Nanobody design against a HigA family antidote protein

The target is a bacterial addiction module antidote protein of the HigA family. Its binding site combines an N-terminal loop with helices bearing acidic and hydrophobic side chains.

Target sequence: MVRVPKYGPPTHPGEMLFEEFLEPLKMTQVELAERLGVSYPRINELIHGKRGVTPDTALRLERLFGMEAQFWLNLQLAWDLYHVSHSPSAKVIRKIKLLPGLARGVNG

Starting nanobody sequence: QVQLQESGGGLVQPGGSLRLSCAASGTSSFSSVVGWYRQAPGKERELVASIINDDIIRYAESVEGRFTISRDNVKNTLYLQMNSLKPEDTAMYYCRDRLLGSWGQGTQVTVSS

The predicted pose of the binder on its target:
């Protein structure tokens, strides 16, 4: 019998923002929006996973918290890849064939 | 995908210690964003300790000074050293790779006299 770990989506950038920054600093979403110079709905939607991090938001977060924009964008990338890979598009994507002669090398 | 398996839970008396381990296997190793969560009966799952961006370590206020998160990249294992355990630390403990989205199945920690 094989135990298979539970799999789910990676951490959304909004979840990361809440868990590692807002909650420990006791910063409200209103205060965050004010400090970033963006609207409250933009922050609320980000925190609740209804909106992604854009490069603009990532750069603002870098300025405020000192965590690189790329950190936020990597989280967003992982999130987006997960959801496309588990969407109806995944079936179509898997049918795309590798061009002849573009074989991949050995991976570790 | 990475498969995660926790171990090291058990029953201990208040003031005792446990070391939890989380072994990673499958097609990849742990990412740069990992953590331990816990869920007590009737409560929501909460983050207890994390390693983010490869080297930034954070703890929930309730466990800071008592718990230590660490990793061994050679063994592909994440650890949680839990000292000075209290009854309120009683929970199912889960490891998670937060970038890859993997969760372990959990290991029970029970602290009671």
């Amino acid at each position: 019998m094989v135990r298979v770990p539970k799999y789910g989506p990676p951490t959304h950038p909004g979840e990361m923002l809440f868990e590692e920054f807002l909650e420990p600093l006791k910063m409200t979403q209103v205060e965050l929006a004010e400090r970033l110079g963006v609207s409250y709905p933009r922050i609320n939607e980000l925190i609740h996973g209804k909106r992604g991090v854009t490069p603009d938001t990532a750069l603002r977060l870098e300025r405020l918290f000192g965590m690189e924009a790329q950190f936020w964008l990597n989280l967003q990338l992982a999130w987006d890849l997960y959801h496309v890979s588990h969407s109806p598009s995944a079936k179509v994507i898997r049918k795309i064939k590798l061009l002849p002669g573009l074989a991949r090398g050995v991976n570790g | 995908q990475v498969q995660l398996q926790e171990s090291g839970g058990g029953l201990v008396q208040p003031g005792g210690s446990l070391r939890l381990s989380c072994a990673a296997s499958g097609t990849s190793s742990f990412s740069s964003v990992v953590g331990w969560y816990r869920q007590a009966p009737g409560k929501e799952r909460e983050l207890v300790a994390s390693i983010i961006n490869d080297d930034i370590i954070r703890y929930a206020e309730s466990v800071e000074g008592r718990f230590t998160i660490s990793r061994d990249n050679v063994k592909n294992t994440l650890y949680l050293q839990m000292n000075s355990l209290k009854p309120e630390d009683t929970a199912m403990y889960y490891c998670r790779d937060r970038l890859l989205g993997s969760w372990g199945q959990g290991t029970q920690v029970t602290v009671s006299s």

All structures and binding outcomes here are computed predictions, with no measurements behind them. Numbering is sequential along each chain and follows no antibody scheme.

In the starting model, the binder's CDR3 runs along the target's N-terminal loop and reaches the helices, while CDR2 lies against target Glu20, Met67 and Phe71. Each candidate is made from and compared with the parent, the best design so far.

1. Within the binder, the Asn53Thr, Arg96Gly and Leu100Thr mutations greatly decrease predicted affinity. In the parent, binder Asn53 contacts target Met67, Glu68 and Phe71, while binder Arg96 hydrogen bonds to target Pro9 and Thr11 and pairs with target Glu15. Binder Leu100 only grazes target Gly8. The candidate cannot be placed reliably, and the loss cannot be assigned to one mutation. The parent stays.

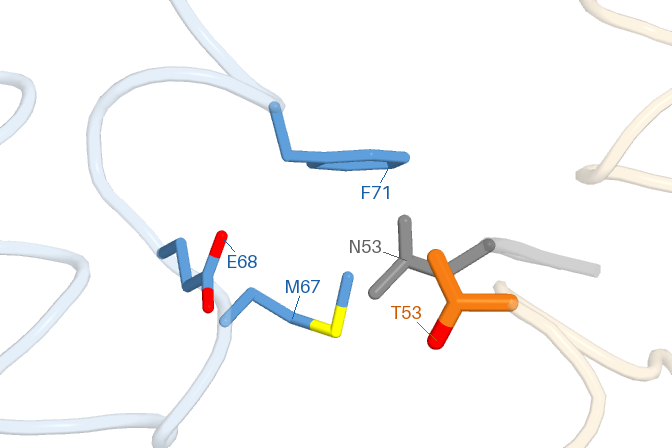
Asn53Thr is shown near target Met67, Glu68 and Phe71, with the old side chain gray, the new one orange and target residues blue. Dashes in these pictures mark polar contacts in a single prediction; a bond that most other predictions lack is treated as absent in the text.

2. If the binder takes on Arg58Leu, its predicted engagement with the target is severely impaired. Binder Arg58 donates a hydrogen bond to the backbone of target Glu20, which a leucine side chain cannot do. No dependable pose emerges, suggesting that this parent relies on the bond. The mutation is dropped.

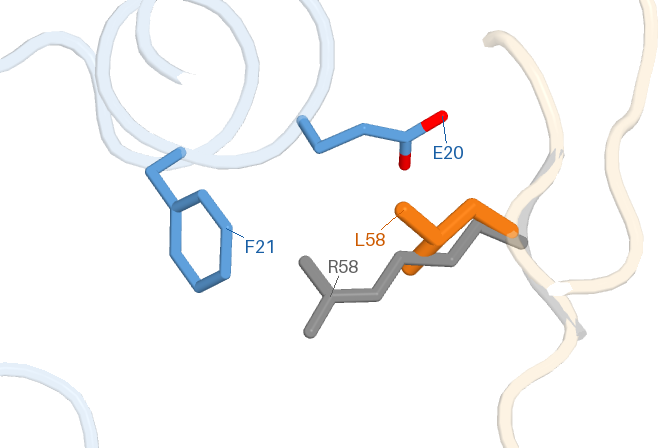
Arg58Leu is laid onto the parent's pose beside target Glu20 and Phe21.

3. It seems that the Ser50Tyr, Leu100Met and Gly101Asn candidate binds far less strongly than the parent in the model. Binder Ser50 hydrogen bonds to target Glu20, and binder Gly101 shares a backbone hydrogen bond with target Gly8, which binder Leu100 brushes. Enlarging the two small residues may crowd the interface, but there is no trustworthy pose to confirm this. The parent is retained.

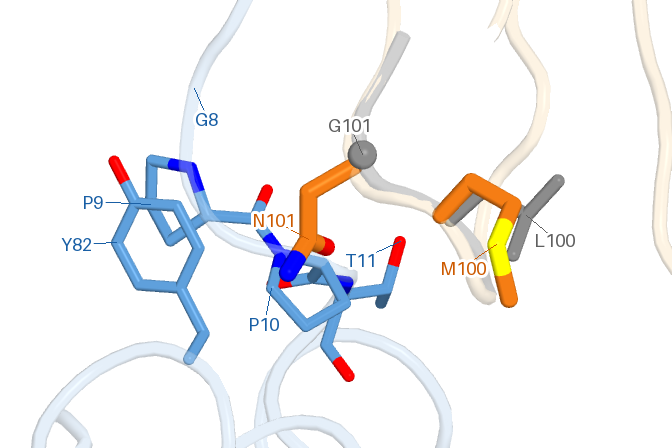
Gly101Asn and Leu100Met are laid onto the parent's pose near target Gly8 to Thr11 and Tyr82.

4. The Ser29Lys, Ile56Arg and Ser102Asn mutations together increase the binder's predicted affinity. Position 29, previously without a steady partner, gains a backbone hydrogen bond to target Arg3, and binder Leu100 settles against the same arginine. Positions 56 and 102 keep their packing on target Met67 and Tyr7, respectively. The new hold on target Arg3, or extra positive charge near an acidic site, may outweigh the loss of binder Asn53's packing and binder Gly101's backbone bond. This candidate becomes the parent.

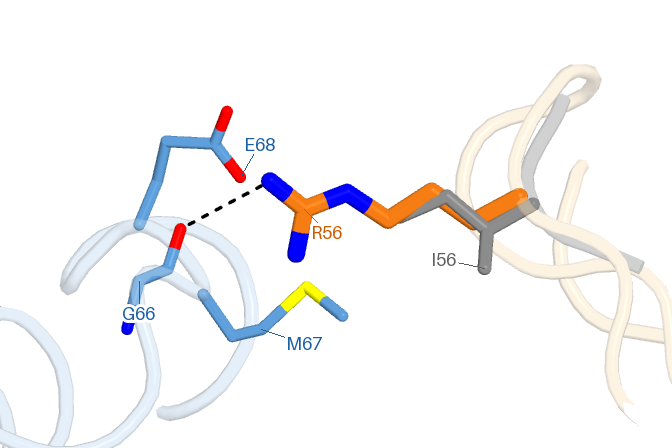
Ile56Arg is shown beside target Gly66, Met67 and Glu68.

5. If this new parent takes on Arg58Leu, its engagement is expected to be severely impaired. Here binder Arg58 meets target Glu20 through packing, a salt bridge and a hydrogen bond to its backbone. Leucine can supply neither polar interaction, which plausibly explains why the candidate finds no reliable pose. The parent stays.

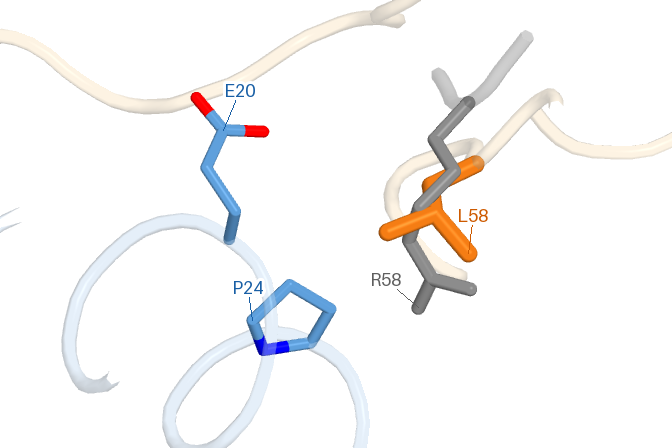
Arg58Leu is shown with target Glu20 and Pro24.

6. The Ser31Gly and Leu100Arg candidate seems, by prediction, to bind far less strongly than the parent. Position 31 loses its light touch on target Arg3, and position 100 trades packing on that residue for glancing contact with target Gly8 and Pro10. Binder Lys29 also loses its bond to target Arg3, which the new arginine may repel. Gains between binder Tyr94 and target Val4, and binder Arg96 and target Glu15, do not compensate. Neither mutation is kept.

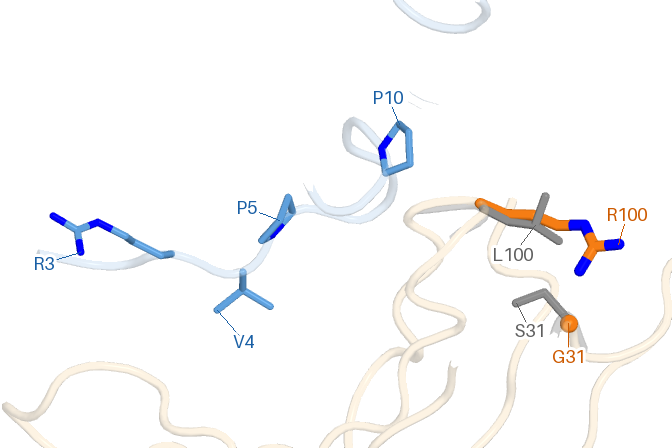
Leu100Arg and Ser31Gly are shown near target Arg3, Val4, Pro5 and Pro10.

7. Within the binder, Ser28Tyr and Asn53Tyr increase computed affinity. Position 28 has no steady target contact before or after. Position 53 exchanges a hydrogen bond to target Glu68 for packing against target Phe71. Burying one aromatic ring against another is the likelier source of the gain, although the mutations are not separated. Both are carried forward.

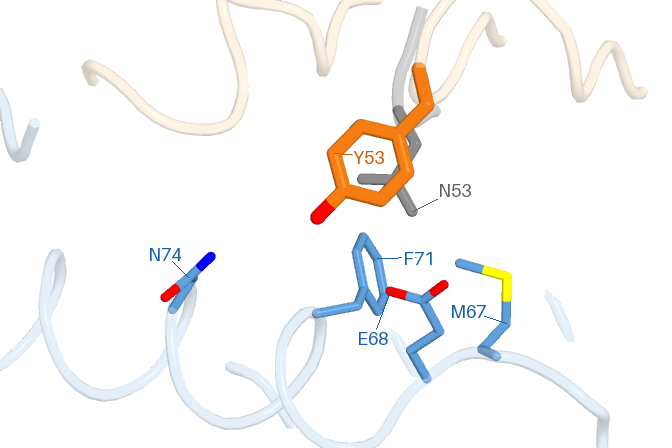
Asn53Tyr is shown among target Met67, Glu68, Phe71 and Asn74.

8. If the binder takes on Arg96Ser and Leu99Asp, its modelled engagement is impaired. Serine gives up the arginine's hydrogen bonds to target Pro9 and Thr11. Aspartate still lies against target Leu75, probably at the cost of placing a charge on a hydrophobic surface. CDR1 gains contacts with target Arg3, Met16 and Phe71, but binder Tyr37 and Ile52 lose theirs with target Glu19 and Glu20, respectively. The parent is retained.

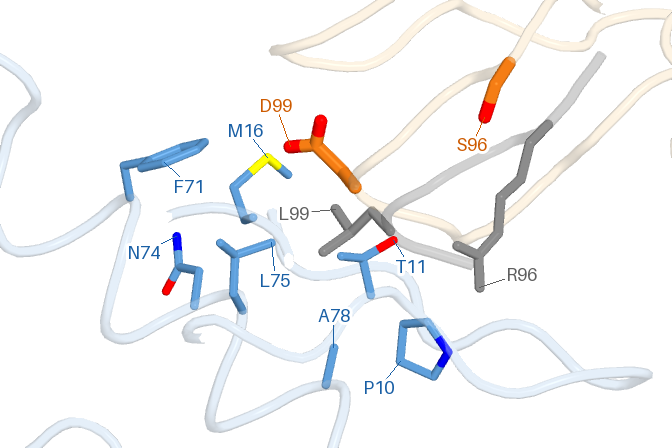
Leu99Asp and Arg96Ser are shown with target residues including Thr11, Met16 and Leu75.

9. It seems from the prediction that the Arg96Met candidate binds more strongly than the parent. Methionine only brushes target Pro9 and Thr11, where arginine makes hydrogen bonds, and binder Arg98 also loses one hydrogen bond to target Thr11. The contacts do not explain the gain, though the arginine's bonds may not repay the cost of stripping water from its charge. This candidate becomes the parent.

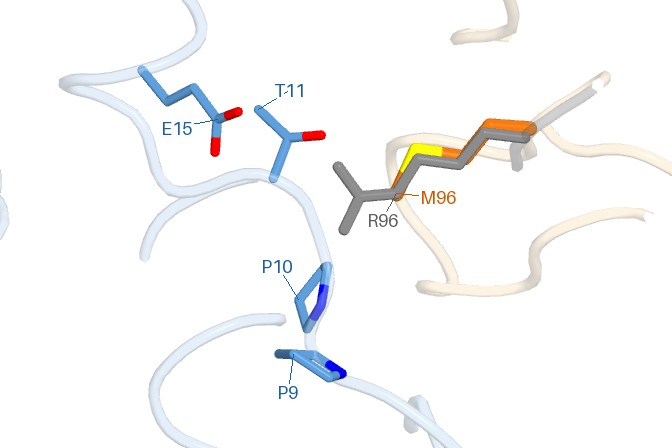
Arg96Met is shown near target Pro9, Pro10, Thr11 and Glu15.

10. The Tyr53Asn and Leu100Thr mutations decrease the binder's predicted affinity. Position 53 goes from packing against target Phe71 to skimming it, and position 100 leaves target Arg3 for faint contacts along the loop. Binder Arg56 also loses a salt bridge that it makes with target Glu20 in the parent. The smaller side chains probably bury less surface, and new packing by binder Arg58 and Trp103 does not make up for it. The parent stays.

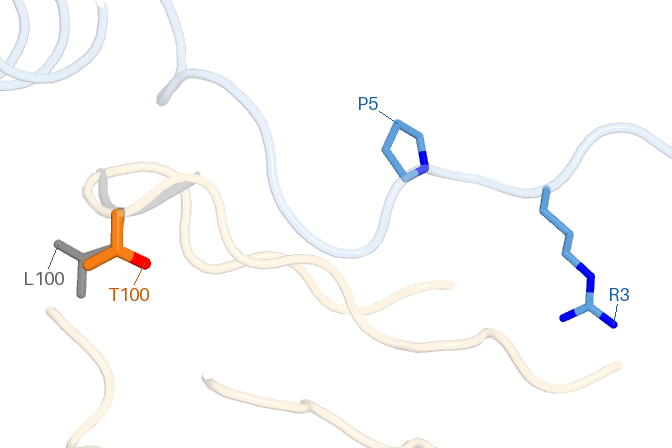
Leu100Thr is shown beside target Arg3 and Pro5.

11. If the binder takes on Tyr53Phe and Gly101Ser, its engagement is predicted to be greatly impaired. Phenylalanine keeps the ring that meets target Phe71 but lacks the hydroxyl. Serine adds a side chain where glycine skirts target Gly8 to Pro10, and may restrict CDR3's backbone. With no convincing pose, either could be responsible, and both are dropped.

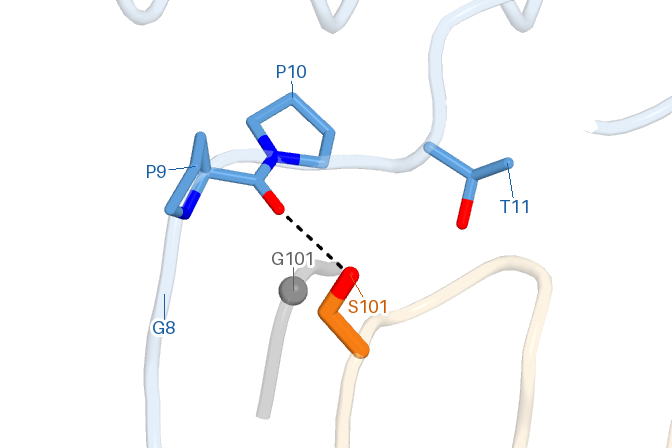
Gly101Ser is shown along target Gly8 to Thr11.

12. The Val33Met and Gly101Gln candidate appears in the model to bind far less strongly than the parent. Binder Val33 lightly touches target Met16 and Phe71, and binder Gly101 lightly touches the target's loop. Such sparse contact need not mean spare room, and the longer side chains may not fit. The candidate has no reliable placement, and the parent is retained.

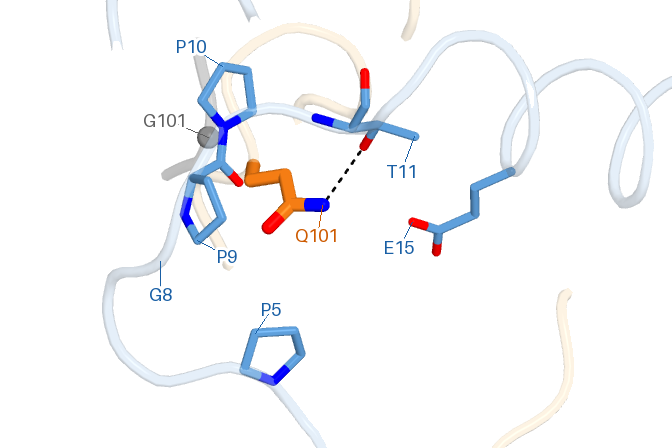
Gly101Gln is shown near target Pro5, Gly8 to Thr11 and Glu15.

13. Within the binder, Ser31Glu, Leu100Gln and Asn102Phe sharply decrease computed affinity. Despite its complementary charge, glutamate loses serine's slight contact with target Arg3. Glutamine also leaves that arginine and only grazes target Tyr7 and Pro10. Phenylalanine packs more closely on target Tyr7, and binder Arg58 and Trp103 gain hydrogen bonds to the target's backbone, but losing target Arg3 may matter more. None of the mutations is kept.

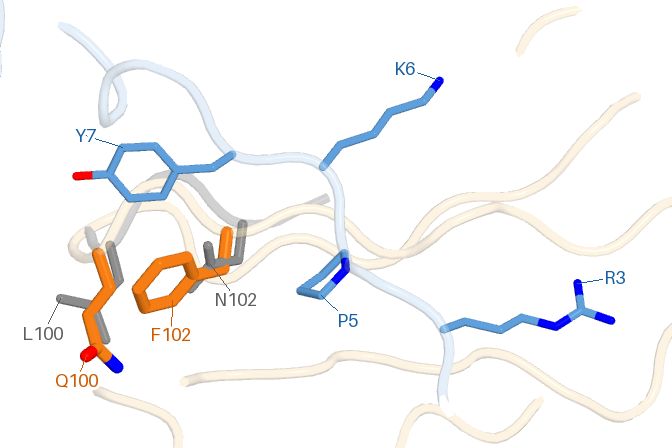
Leu100Gln and Asn102Phe are shown with target Arg3, Pro5, Lys6 and Tyr7.

14. If the binder takes on Arg98Tyr and Gly101Leu, its expected engagement is severely impaired. Binder Arg98 forms salt bridges with target Glu19 and Glu20, rests on target Met16 and shares a backbone hydrogen bond with target Thr11. Tyrosine cannot replace that charge, and leucine adds bulk beside target Gly8 to Pro10. Either could account for the lack of a dependable pose. The parent stays.

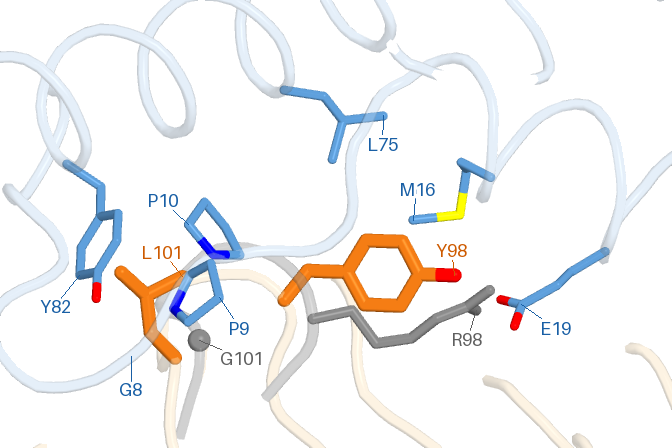
Arg98Tyr and Gly101Leu are laid onto the parent's pose near target residues including Pro9, Met16 and Glu19.

15. It seems that the Phe30Met and Arg58Leu candidate binds more strongly than the parent in the model. Position 30 just grazes target Arg3 either way. Binder Arg58 by now hardly reaches target Glu20, whereas leucine packs against target Glu20 and Pro24. Unlike in candidates 2 and 5, the arginine has no polar bond to lose, perhaps because binder Arg56 has taken over that role. A contribution from Phe30Met cannot be excluded, and both mutations are carried forward.

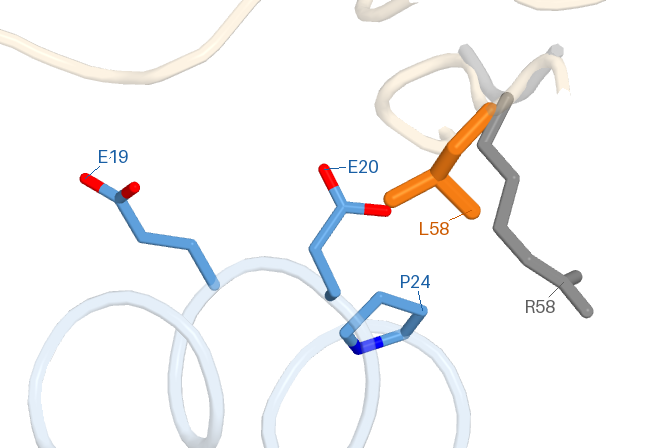
Arg58Leu is shown beside target Glu19, Glu20 and Pro24.

16. The Lys29Gln and Leu99Ala mutations greatly decrease the binder's predicted affinity. In the parent, binder Lys29 makes a backbone hydrogen bond to target Arg3, and binder Leu99 rests on target Leu75. Glutamine could in principle keep a backbone bond, so lost hydrophobic packing is a plausible cause, but no reliable pose is available to settle it. The parent is retained.

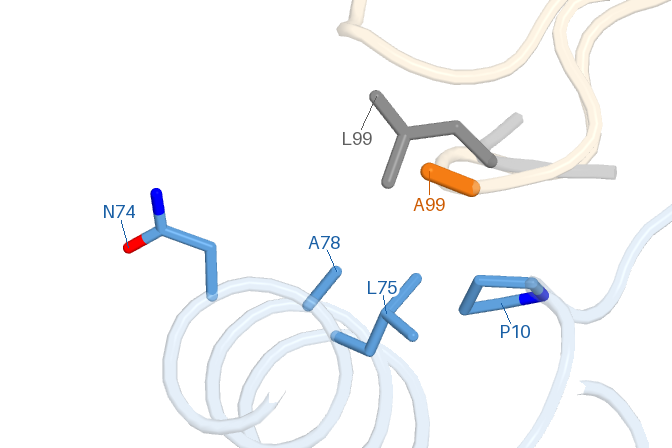
Leu99Ala is shown near target Pro10, Asn74, Leu75 and Ala78.

Candidate 15 is the best design overall, with a confidently modelled interface and far better predicted binding than the start. It carries Ser28Tyr, Ser29Lys, Phe30Met, Asn53Tyr, Ile56Arg, Arg58Leu, Arg96Met and Ser102Asn.

Final sequence: QVQLQESGGGLVQPGGSLRLSCAASGTYKMSSVVGWYRQAPGKERELVASIIYDDRILYAESVEGRFTISRDNVKNTLYLQMNSLKPEDTAMYYCMDRLLGNWGQGTQVTVSS

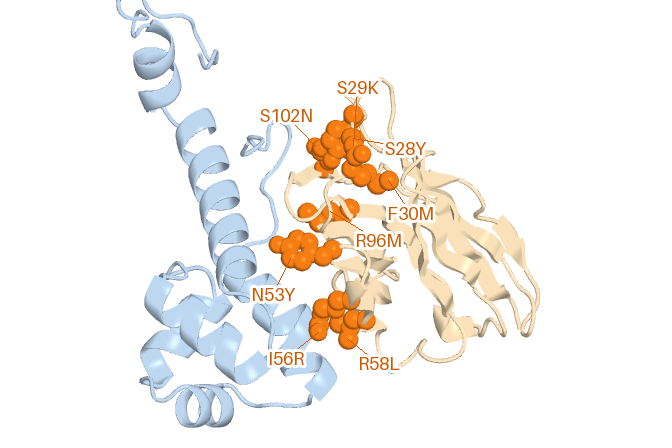
The final complex is shown with the target pale blue, the binder pale orange and side chains that differ from the start as orange spheres.

The predictions favor a binder that meets target Glu19 and Glu20 with positive charge and hydrogen bond donors, supplied here by binder Arg98, Arg56, Tyr37 and Ser50. Binder Glu61 adds a salt bridge with target Lys26. Around this polar center they favor hydrophobic packing: binder Tyr53, Val33 and Ile52 on target Phe71, binder Leu99 on target Leu75, and binder Leu100 on target Arg3, which binder Lys29 also holds through a backbone bond. Methionine is preferred to arginine at binder position 96, the only gain traced to a single mutation.

The predictions disfavor replacing binder Arg58 while it still bonds to target Glu20, although leucine suits that position in the final context. They also argue against replacing binder Arg98, Leu99 or Leu100, or adding a side chain at binder Gly101, though each of these warnings rests on candidates with more than one mutation.